Engineer: What are we binding, and with what? The target is an Ivy family c-type lysozyme inhibitor from Methylobacterium fujisawaense, perhaps one domain of it: MRRLLHVVVTVAALAPLPAQPVEPLGAALTFPQLVAGNPAYRMAWDRLLAEIPATDQKATFMRSLAGPATPMHAVGGDGRLLMVGTLCEPRNCDANDVVVVMIPPTNRMYAVHRRRVDVPLHLRFLGHPDPAMRAILIGQAKLADRPQAAR
The starting binder is a 91-residue helical minibinder: MLSKKKQKEYDKEIDKLIKKYAKDSSKERQEFLKEVARQLVKKFRKLKKKVKVRTIVELLAFASEHYGPKTEDELFDIVYRLLIQFLKNKK

In silico complex, binder last:
Amino acid sequence: MRRLLHVVVTVAALAPLPAQPVEPLGAALTFPQLVAGNPAYRMAWDRLLAEIPATDQKATFMRSLAGPATPMHAVGGDGRLLMVGTLCEPRNCDANDVVVVMIPPTNRMYAVHRRRVDVPLHLRFLGHPDPAMRAILIGQAKLADRPQAAR
Amino acid sequence: MLSKKKQKEYDKEIDKLIKKYAKDSSKERQEFLKEVARQLVKKFRKLKKKVKVRTIVELLAFASEHYGPKTEDELFDIVYRLLIQFLKNKK
């Protein structure tokens, strides 16, 4: 009984008139959408996925591109334009996510897959990033850890 | 606030870069992209924001290819927003 009141108040964000999320003007493109619309990016992603051991069940969401995803955003790094997106395992985003960095106009991709099994955060770099790209990937992953209220 | 000389320099650079990045597109598509790029360069120079023409054209080419069919205004708005993010996240 009291749990329902607690949930109703929270969900009553609806009262707000909601709190309709403001869609960017035709601008929301996530990494799963980009890959779905682009065979060359699908092939590049599959090459990255091939670097992951077949026994790693934590990579399932990456193979299916399922789960919450951020809109692609632009950053400057290593003297070039980078496009960045993130994806996480449904209902497990704090323990299993991936950051993807792309270098337009090429099909080149790099990623960091982060898995929290117990205490330590385990990182797997994909696409053979050099030290500068690893630093960029880590920096972008730390931004994904920021509280959603900053959105 | 661009002089005519500086505008011509930007236009030449835009033309070169669009031809490079959209070489497989029709001439009509290339002229469309050049016009959007010109508007973006003018906008950011008017705002006194330092962003390279190459970065503007790279983002424009990416957005044009991957965000689906867009009008001129829609594409301008997408790339403008991405450029603002780029400037905030430049490290």
């Amino acid at each position: 009984m009291r749990r329902l009141l607690h949930v109703v108040v929270t969900v009553a964000a609806l009262a707000p008139l909601p709190a309709q999320p403001v869609e960017p003007l035709g601008a929301a493109l996530t990494f799963p959408q980009l890959v779905a619309g682009n065979p060359a990016y699908r092939m590049a992603w599959d090459r990255l996925l091939a670097e992951i051991p077949a026994t790693d069940q934590k990579a399932t969401f990456m193979r299916s591109l399922a789960g919450p995803a951020t809109p692609m955003h632009a950053v400057g790094g290593d003297g070039r334009l980078l496009m960045v997106g993130t994806l996480c395992e449904p209902r497990n985003c704090d323990a299993n996510d991936v950051v993807v960095v792309m270098i337009p106009p090429t099909n080149r991709m790099y990623a960091v897959h982060r898995r929290r099994v117990d205490v330590p955060l385990h990182l797997r770099f994909l696409g053979h990033p050099d030290p500068a790209m690893r630093a960029i990937l880590i920096g972008q992953a730390k931004l994904a850890d920021r509280p959603q209220a900053a959105r | 606030m661009l002089s005519k000389k500086k505008q011509k320099e930007y236009d030449k650079e835009i033309d070169k870069l669009i031809k490079k990045y959209a070489k497989d597109s029709s001439k009509e598509r290339q002229e469309f992209l050049k016009e959007v790029a010109r508007q973006l360069v003018k906008k950011f120079r008017k705002l006194k924001k330092k962003v390279k023409v190459r970065t503007i054209v790279e983002l424009l080419a990416f957005a044009s290819e991957h965000y689906g069919p867009k009008t001129e205004d829609e594409l301008f708005d997408i790339v403008y927003r991405l450029l603002i993010q780029f400037l905030k996240n430049k490290k």

Analyst: The binder lays its third and fourth helices across the target. From helix 3, binder Leu59 sits against target Ala74, Leu81 and Met83, while Phe62 reaches target Leu34, Tyr41, Met83 and Pro104. His66 contacts target Leu34, Asn38 and Tyr41, and Tyr67 covers Ala27 and Leu29. From helix 4, Phe86 lies over the target strand around Ala74, Val75, Gly76 and Leu81, and its backbone hydrogen-bonds with that of Ala74. Tyr21 on helix 1 touches target Pro105 at the edge. Every structure and every binding effect here comes from computation; nothing is measured.

Engineer: The first round makes two substitutions in the binder, Tyr21 to Met on helix 1 and Leu82 to Met on helix 4. What happens?

Analyst: The pair underperforms the starting design by a wide margin in silico, so neither is kept. Before the change, Tyr21 rests on target Pro105, and Leu82 makes only slight contact with Met72, His73, Ala74 and Met83. The model with both methionines has no reliable placement, so its contacts can't be read. Losing the aromatic ring at 21 may matter, but the round can't separate the two.

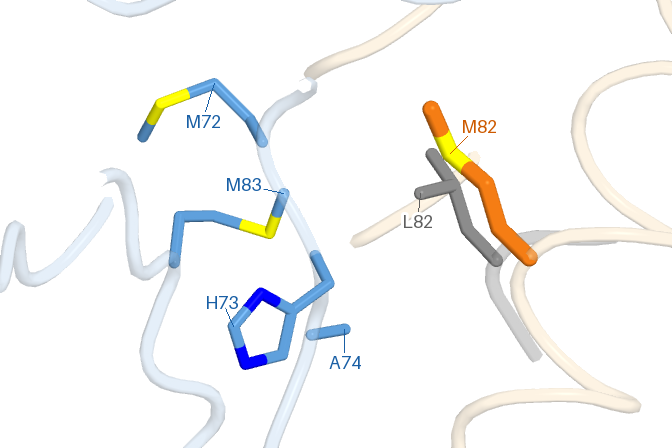
Close-up of Leu82 to Met, with the old side chain in gray, the new one in orange and target residues Met72, His73, Ala74 and Met83 in blue. In every panel, a dashed line is a polar contact in that particular model; a bond that most other predictions lack is treated as absent in the text.

Engineer: Next, Phe76 to Tyr and Leu82 to Tyr, both on helix 4 of the starting design.

Analyst: This pair is expected to be a stronger binder, and both tyrosines carry forward. Phe76 has no steady partner beforehand; Tyr76 settles against target Arg2. Tyr82 now packs firmly on target Ala74 and Met83, where Leu82 only grazes them. The binder also shifts: the side chains of Tyr67 and Asn89 gain hydrogen bonds to the backbones of target Leu29 and Ala74, while Phe86 gives up its contacts with Ala74. A larger aromatic side chain at 82 plausibly covers more of the nonpolar surface, though the credit is shared.

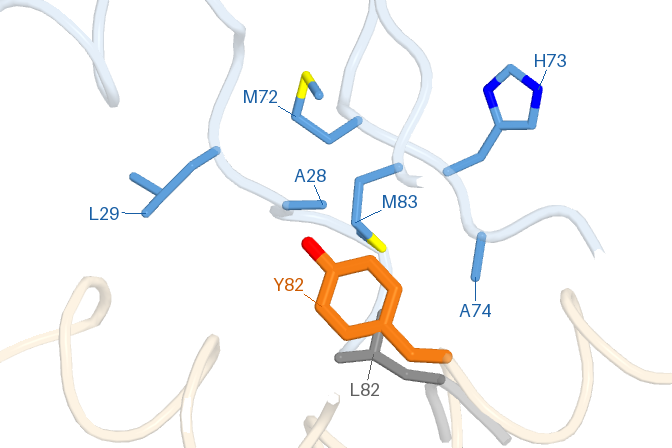
Close-up of Leu82 to Tyr, with target residues Ala28, Leu29, Met72, His73, Ala74 and Met83.

Engineer: With those tyrosines in place, what do Glu72 to Pro and Asp77 to Asn do on helix 4?

Analyst: The predicted effect is close to neutral, and the best design so far stands. Both acidic residues lie only loosely near target Arg2, with Asp77 also near Leu25, and neither replacement holds a steady contact. The pose moves somewhat. Little is lost, perhaps because little is held there to begin with.

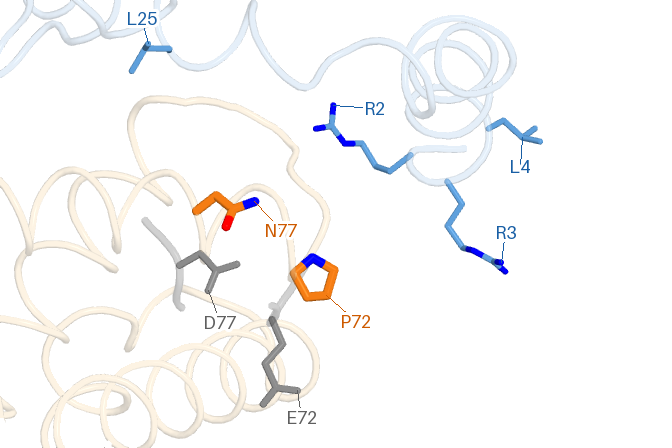
Close-up of Asp77 to Asn and Glu72 to Pro, with target residues Arg2, Arg3, Leu4 and Leu25.

Engineer: Now a single substitution on helix 3: Thr55 to Ile.

Analyst: It is superior by the score, and Ile55 joins the two tyrosines in the best design so far. Thr55 has only a marginal contact with target Leu81, whereas Ile55 packs on it properly. Trading a polar hydroxyl for a nonpolar side chain suits a leucine neighbor, which is a likely reason for the gain.

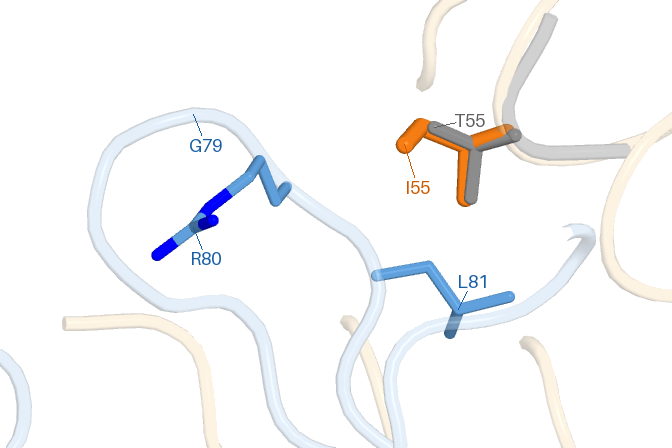
Close-up of Thr55 to Ile, with target residues Gly79, Arg80 and Leu81.

Engineer: What about Glu65 to Arg on helix 3 together with Phe86 to Ile on helix 4?

Analyst: The score barely separates this pair from the best design so far, which is kept. Position 65 stays at the margin of target Asn38 with either side chain. Phe86 packs on target Val75, Gly76 and Leu81; Ile86 covers Ala74 and Val75 instead. As the pose shifts, Ile55 gains contact with target Arg80, but Asn89 loses its hydrogen bond to the Ala74 backbone and its packing on Val75. These gains and losses may roughly cancel.

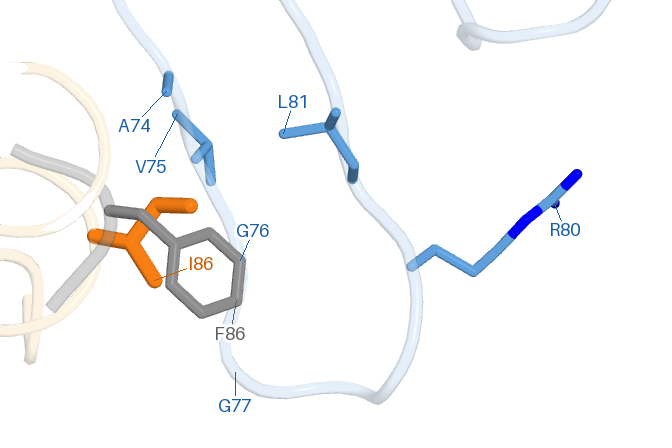
Close-up of Phe86 to Ile, with target residues Ala74, Val75, Gly76, Gly77, Arg80 and Leu81.

Engineer: Staying on helix 3, consider Arg54 to Ser with Glu65 to His.

Analyst: This version is expected to be a weaker binder, and it is set aside. The Arg54 side chain hydrogen-bonds to the backbone of target Gly79, and Ser54 keeps no steady contact. His65, by contrast, gains a hydrogen bond to target Asn38. Serine is much shorter than arginine, so the lost reach may outweigh the new bond, but the two changes are not tested apart.

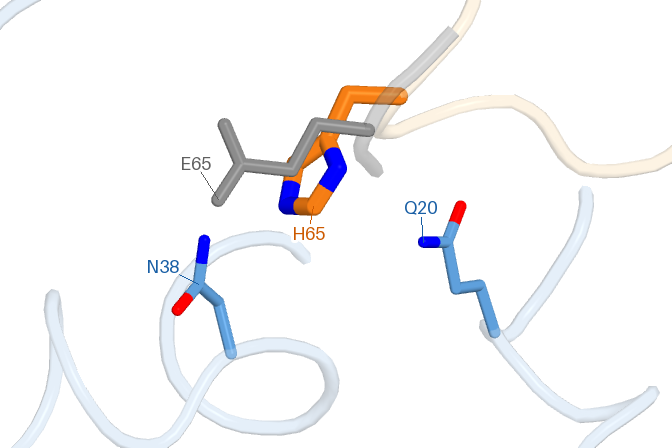
Close-up of Glu65 to His, with target residues Gln20 and Asn38.

Engineer: And Leu59 to Tyr, alone, in the middle of helix 3?

Analyst: It is predicted to destabilize the complex severely, and Leu59 stays. In the best design so far, Leu59 packs on target Leu81. With tyrosine there, the model no longer places the binder reliably. Since this is the only change, the loss belongs to it; the bulkier, more polar side chain probably fits poorly where leucine sits.

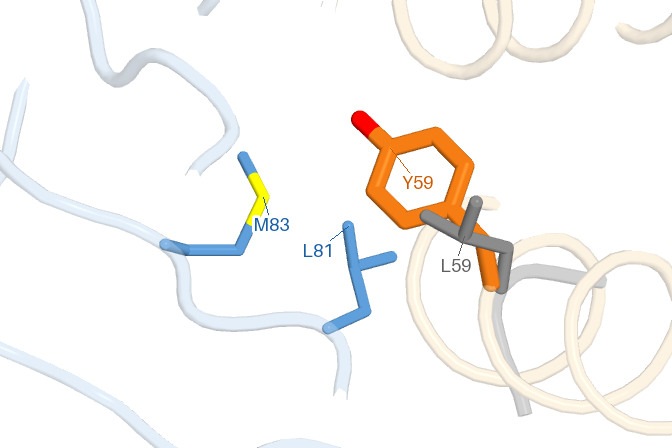
Close-up of Leu59 to Tyr, with target residues Leu81 and Met83.

Engineer: The next pair is Glu28 to Lys on helix 2 and Lys91 to Asn in the C-terminal loop.

Analyst: Far inferior by the score, so neither is adopted. Position 28 touches no target residue steadily before or after. At 91, the lysine's backbone hydrogen-bonds with the backbone of target Gly76, and that link is missing in the new model. Its loss may contribute, but the contacts say nothing about what the charge reversal at 28 does.

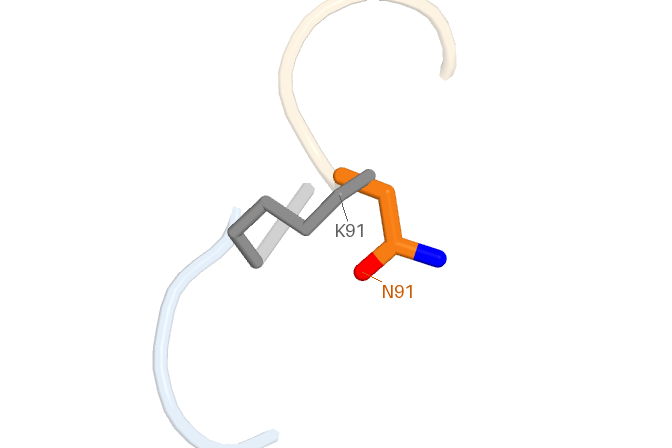
Close-up of Lys91 to Asn, with the old binder laid onto the new pose; no target residue is close enough to be drawn.

Engineer: On helix 4, how do Arg81 to Pro and Phe86 to Tyr fare together?

Analyst: The predicted effect is strongly negative, and both original residues remain. Arg81 only skims target Gly26, while Phe86 packs on Val75, Gly76 and Leu81. The new model gives no dependable pose to compare. Proline commonly disrupts a helix, which is one plausible cause, but tyrosine's added hydroxyl at 86 can't be cleared either.

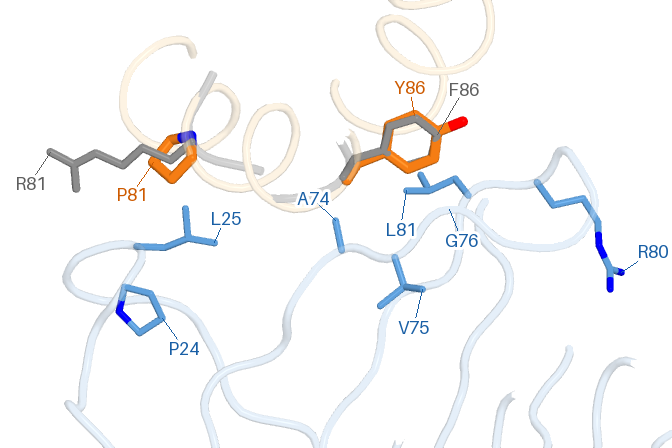
Close-up of Phe86 to Tyr and Arg81 to Pro, with the variant laid onto the earlier design's pose and target residues Pro24, Leu25, Ala74, Val75, Gly76, Arg80 and Leu81.

Engineer: Then Arg54 to Asn on helix 3, paired with Lys91 to Arg in the loop.

Analyst: In silico it performs about as well as the best design so far, which is left unchanged. Asn54 loses the side-chain hydrogen bond to the Gly79 backbone. Arg91 keeps the backbone bond with target Gly76 and adds packing on Gly77, Asp78 and Ile136, while the Asn89 backbone also bonds with that of Gly76. The longer arginine may make up for what is lost at 54.

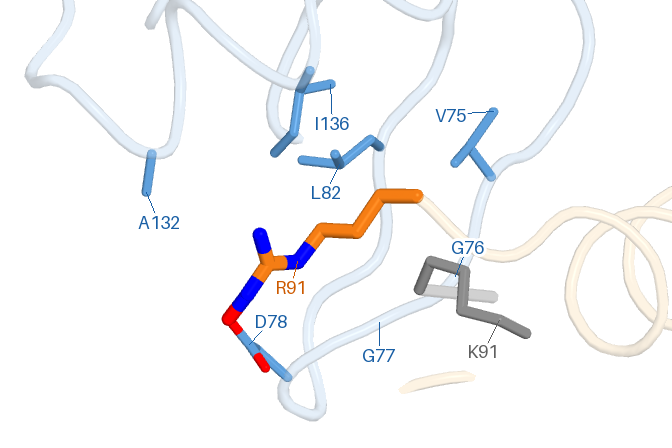
Close-up of Lys91 to Arg, with the old binder laid onto the new pose and target residues Val75, Gly76, Gly77, Asp78, Leu82, Ala132 and Ile136.

Engineer: Suppose Lys91 to Arg is instead combined with Phe86 to Asn on helix 4.

Analyst: That combination is predicted to destabilize the complex by a large margin, and it is dropped. Phe86's packing on target Val75, Gly76 and Leu81 has no readable replacement, because the pose is unreliable. Arg91 is tolerated in the previous round, so suspicion falls on Asn86: a small polar side chain is a poor substitute for an aromatic one against nonpolar residues. That remains an inference, since Asn86 is not tried alone.

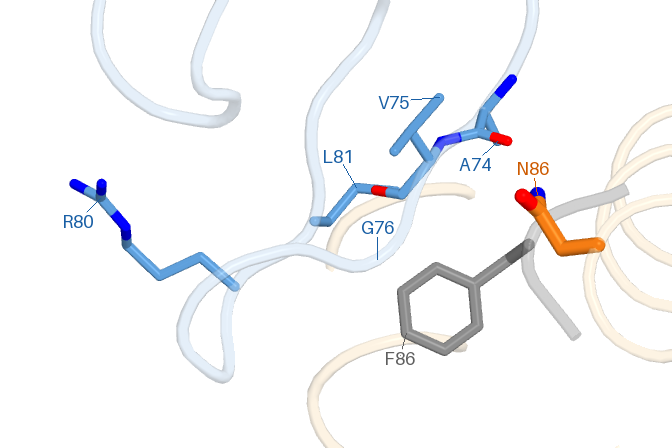
Close-up of Phe86 to Asn, with the variant laid onto the earlier design's pose and target residues Ala74, Val75, Gly76, Arg80 and Leu81.

Engineer: Two neighboring loop substitutions follow: Lys90 to Gln and Lys91 to Asn.

Analyst: Together they outperform the best design so far in silico, and both are carried forward with Tyr76, Tyr82 and Ile55. Residue 90 stays at the fringe of target Gly76. Asn91 retains the backbone bond with Gly76, adds a side-chain hydrogen bond to the Gly76 backbone, and packs on Ile136. Asn89's backbone also bonds with that of Gly76. Asparagine's short polar side chain seems well suited to this exposed strand backbone. Asn91 is therefore not harmful in itself, which makes Glu28 to Lys a stronger suspect in the earlier failure.

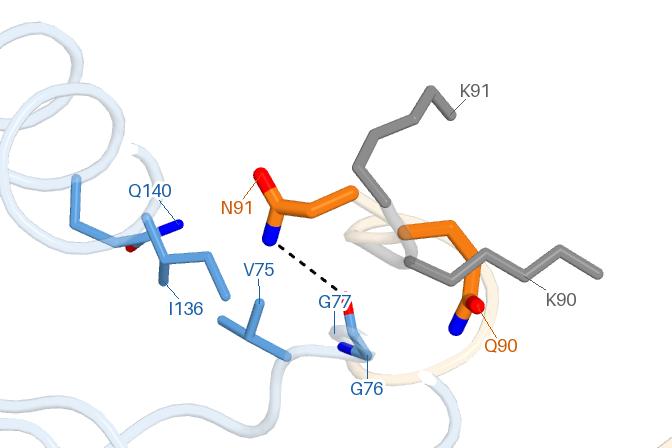
Close-up of Lys91 to Asn and Lys90 to Gln, with the old binder laid onto the new pose and target residues Val75, Gly76, Gly77, Ile136 and Gln140.

Engineer: Back on helix 4, what does Tyr82 to Ala do by itself?

Analyst: It is expected to be a much weaker binder, so Tyr82 stays. Tyrosine packs on target Ala74 and Met83; alanine scarcely meets Ala74. Some contacts appear elsewhere, including Leu59 on Met83 and Phe86 on Ala74. Others vanish: Glu65's hydrogen bond to Asn38, Tyr67's to the Leu29 backbone, and Gln85's packing on His73. With one change made, the loss traces to position 82, probably because alanine is too small to cover the same surface.

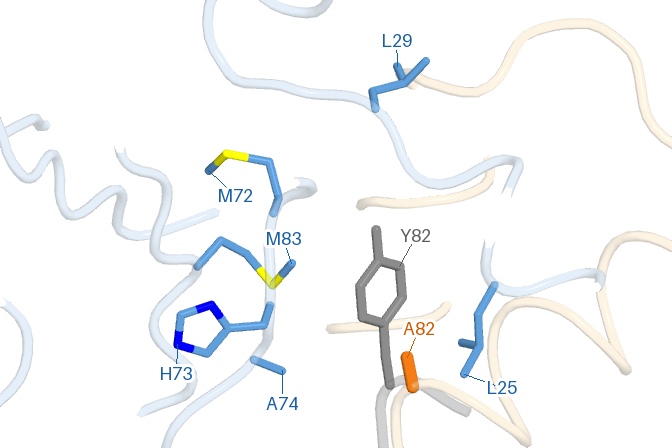
Close-up of Tyr82 to Ala, with target residues Leu25, Leu29, Met72, His73, Ala74 and Met83.

Engineer: Next come Lys43 to Ile on helix 2 and Gln85 to Phe on helix 4.

Analyst: The pair is far inferior by the score and is not kept. Ile43 gains packing on target Pro16, where Lys43 has no steady contact. Phe85 still packs on His73 but can't replace Gln85's side-chain hydrogen bond to the Ala74 backbone. The pose shifts, and Asn89 loses its bonds to Ala74 and Gly76. Phenylalanine's inability to hydrogen-bond through its side chain may be part of the cause, though Ile43 shares the blame.

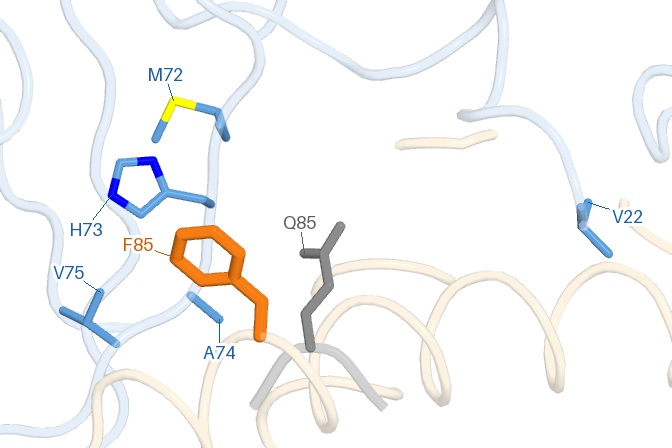
Close-up of Gln85 to Phe, with target residues Val22, Met72, His73, Ala74 and Val75.

Engineer: How about Phe62 to His on helix 3 with Tyr82 to Ile on helix 4?

Analyst: This one underperforms heavily in silico, and both aromatics are retained. Phe62 packs on target Leu34, Met83 and Pro104, and Tyr82 on Ala74 and Met83. The new model offers no trustworthy pose. Histidine is more polar than phenylalanine and so a less natural match for that nonpolar patch, but the loss can't be divided between the two positions.

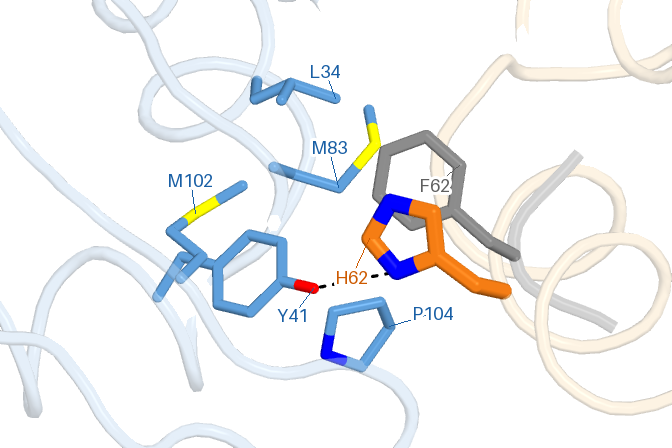
Close-up of Phe62 to His, with target residues Leu34, Tyr41, Met83, Met102 and Pro104.

Engineer: Helix 4 again: Arg81 to Leu and Phe86 to Leu.

Analyst: The predicted effect is strongly negative, so the best design so far holds. Curiously, Leu86 keeps Phe86's partners, Val75, Gly76 and Leu81, and Leu81 of the binder gains target Pro24 and Leu25. Yet the pose shifts, and hydrogen bonds disappear from Glu65 to Asn38, His66 to Tyr41, and the Asn89 backbone to that of Gly76. Those losses may weigh in, but the contacts don't fully explain so large a drop.

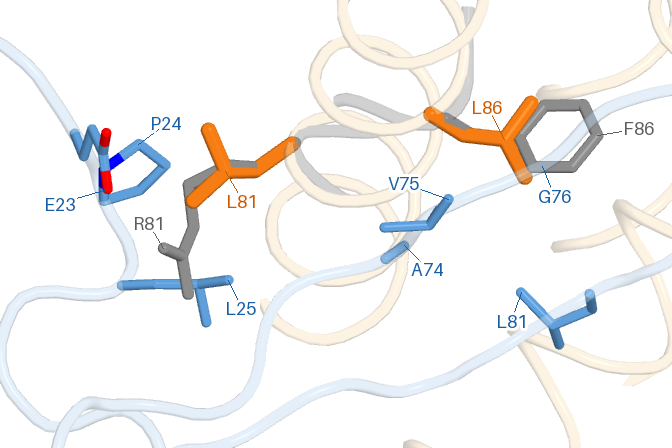
Close-up of Phe86 to Leu and Arg81 to Leu, with the old binder laid onto the new pose and target residues Glu23, Pro24, Leu25, Ala74, Val75, Gly76 and Leu81.

Engineer: And Ile55 to Leu, alone on helix 3?

Analyst: It is predicted to destabilize the complex greatly, and Ile55 remains. Isoleucine packs on target Leu81; the leucine version yields no reliable pose. The two side chains are equally nonpolar and similar in size, so their different branching may matter, but the contacts can't confirm it.

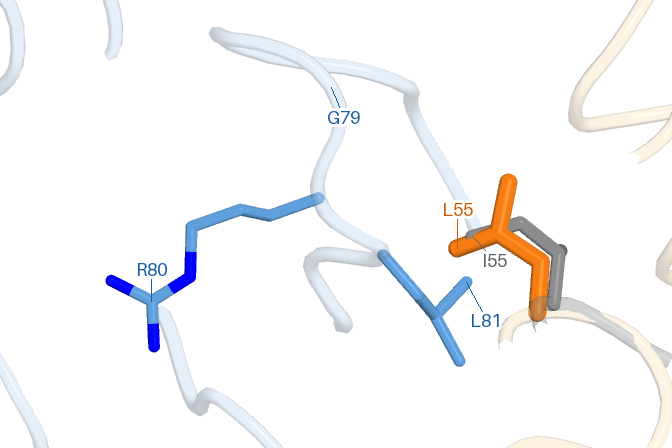
Close-up of Ile55 to Leu, with target residues Gly79, Arg80 and Leu81.

Engineer: Which design stands at the end?

Analyst: The one carrying Ile55, Tyr76, Tyr82, Gln90 and Asn91, which is predicted to be a far stronger binder than the starting design: MLSKKKQKEYDKEIDKLIKKYAKDSSKERQEFLKEVARQLVKKFRKLKKKVKVRIIVELLAFASEHYGPKTEDELYDIVYRYLIQFLKNQN

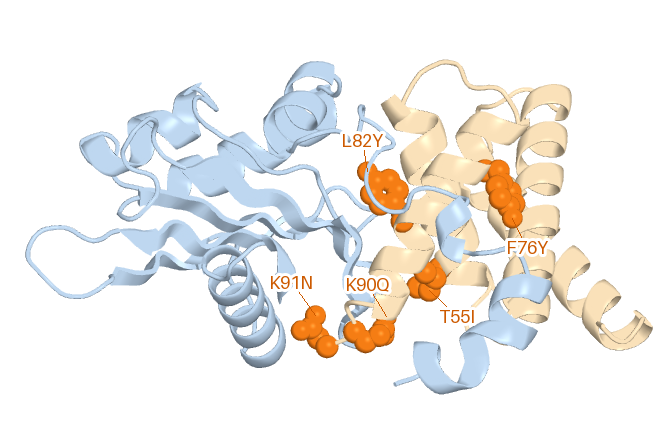
The whole final complex, with the target in pale blue, the binder in pale orange and the side chains that differ from the start as orange spheres.

Engineer: So what does this target want from a binder?

Analyst: The predictions favor a snug nonpolar face on helices 3 and 4, closed off by hydrogen bonds from the C-terminal loop. On helix 3, position 59 wants leucine and rejects tyrosine, and position 55 favors isoleucine over both threonine and leucine against target Leu81. Phe62 belongs over Leu34, Met83 and Pro104, though its histidine variant is tested only alongside another change.

On helix 4, position 82 wants tyrosine over Ala74 and Met83. Alanine clearly fails there, and isoleucine fails in a pair. Position 86 is best left as phenylalanine: isoleucine holds even in one pair, while tyrosine, asparagine and leucine all sit in pairs that fall far behind. Gln85, which hydrogen-bonds to the Ala74 backbone, also looks worth keeping.

In the loop, Asn89 and Asn91 suit the exposed backbone of Ala74 and Gly76, with Asn91 favored alongside Gln90. Positions 72 and 77 look tolerant. Arg54 is less clear, since its loss comes with a weaker prediction in one pair and no real change in another. What to avoid, then, is shrinking the side chain at 82, altering the shape of the packing at 55 or 59, and, more tentatively, placing proline at 81 or reversing the charge at 28.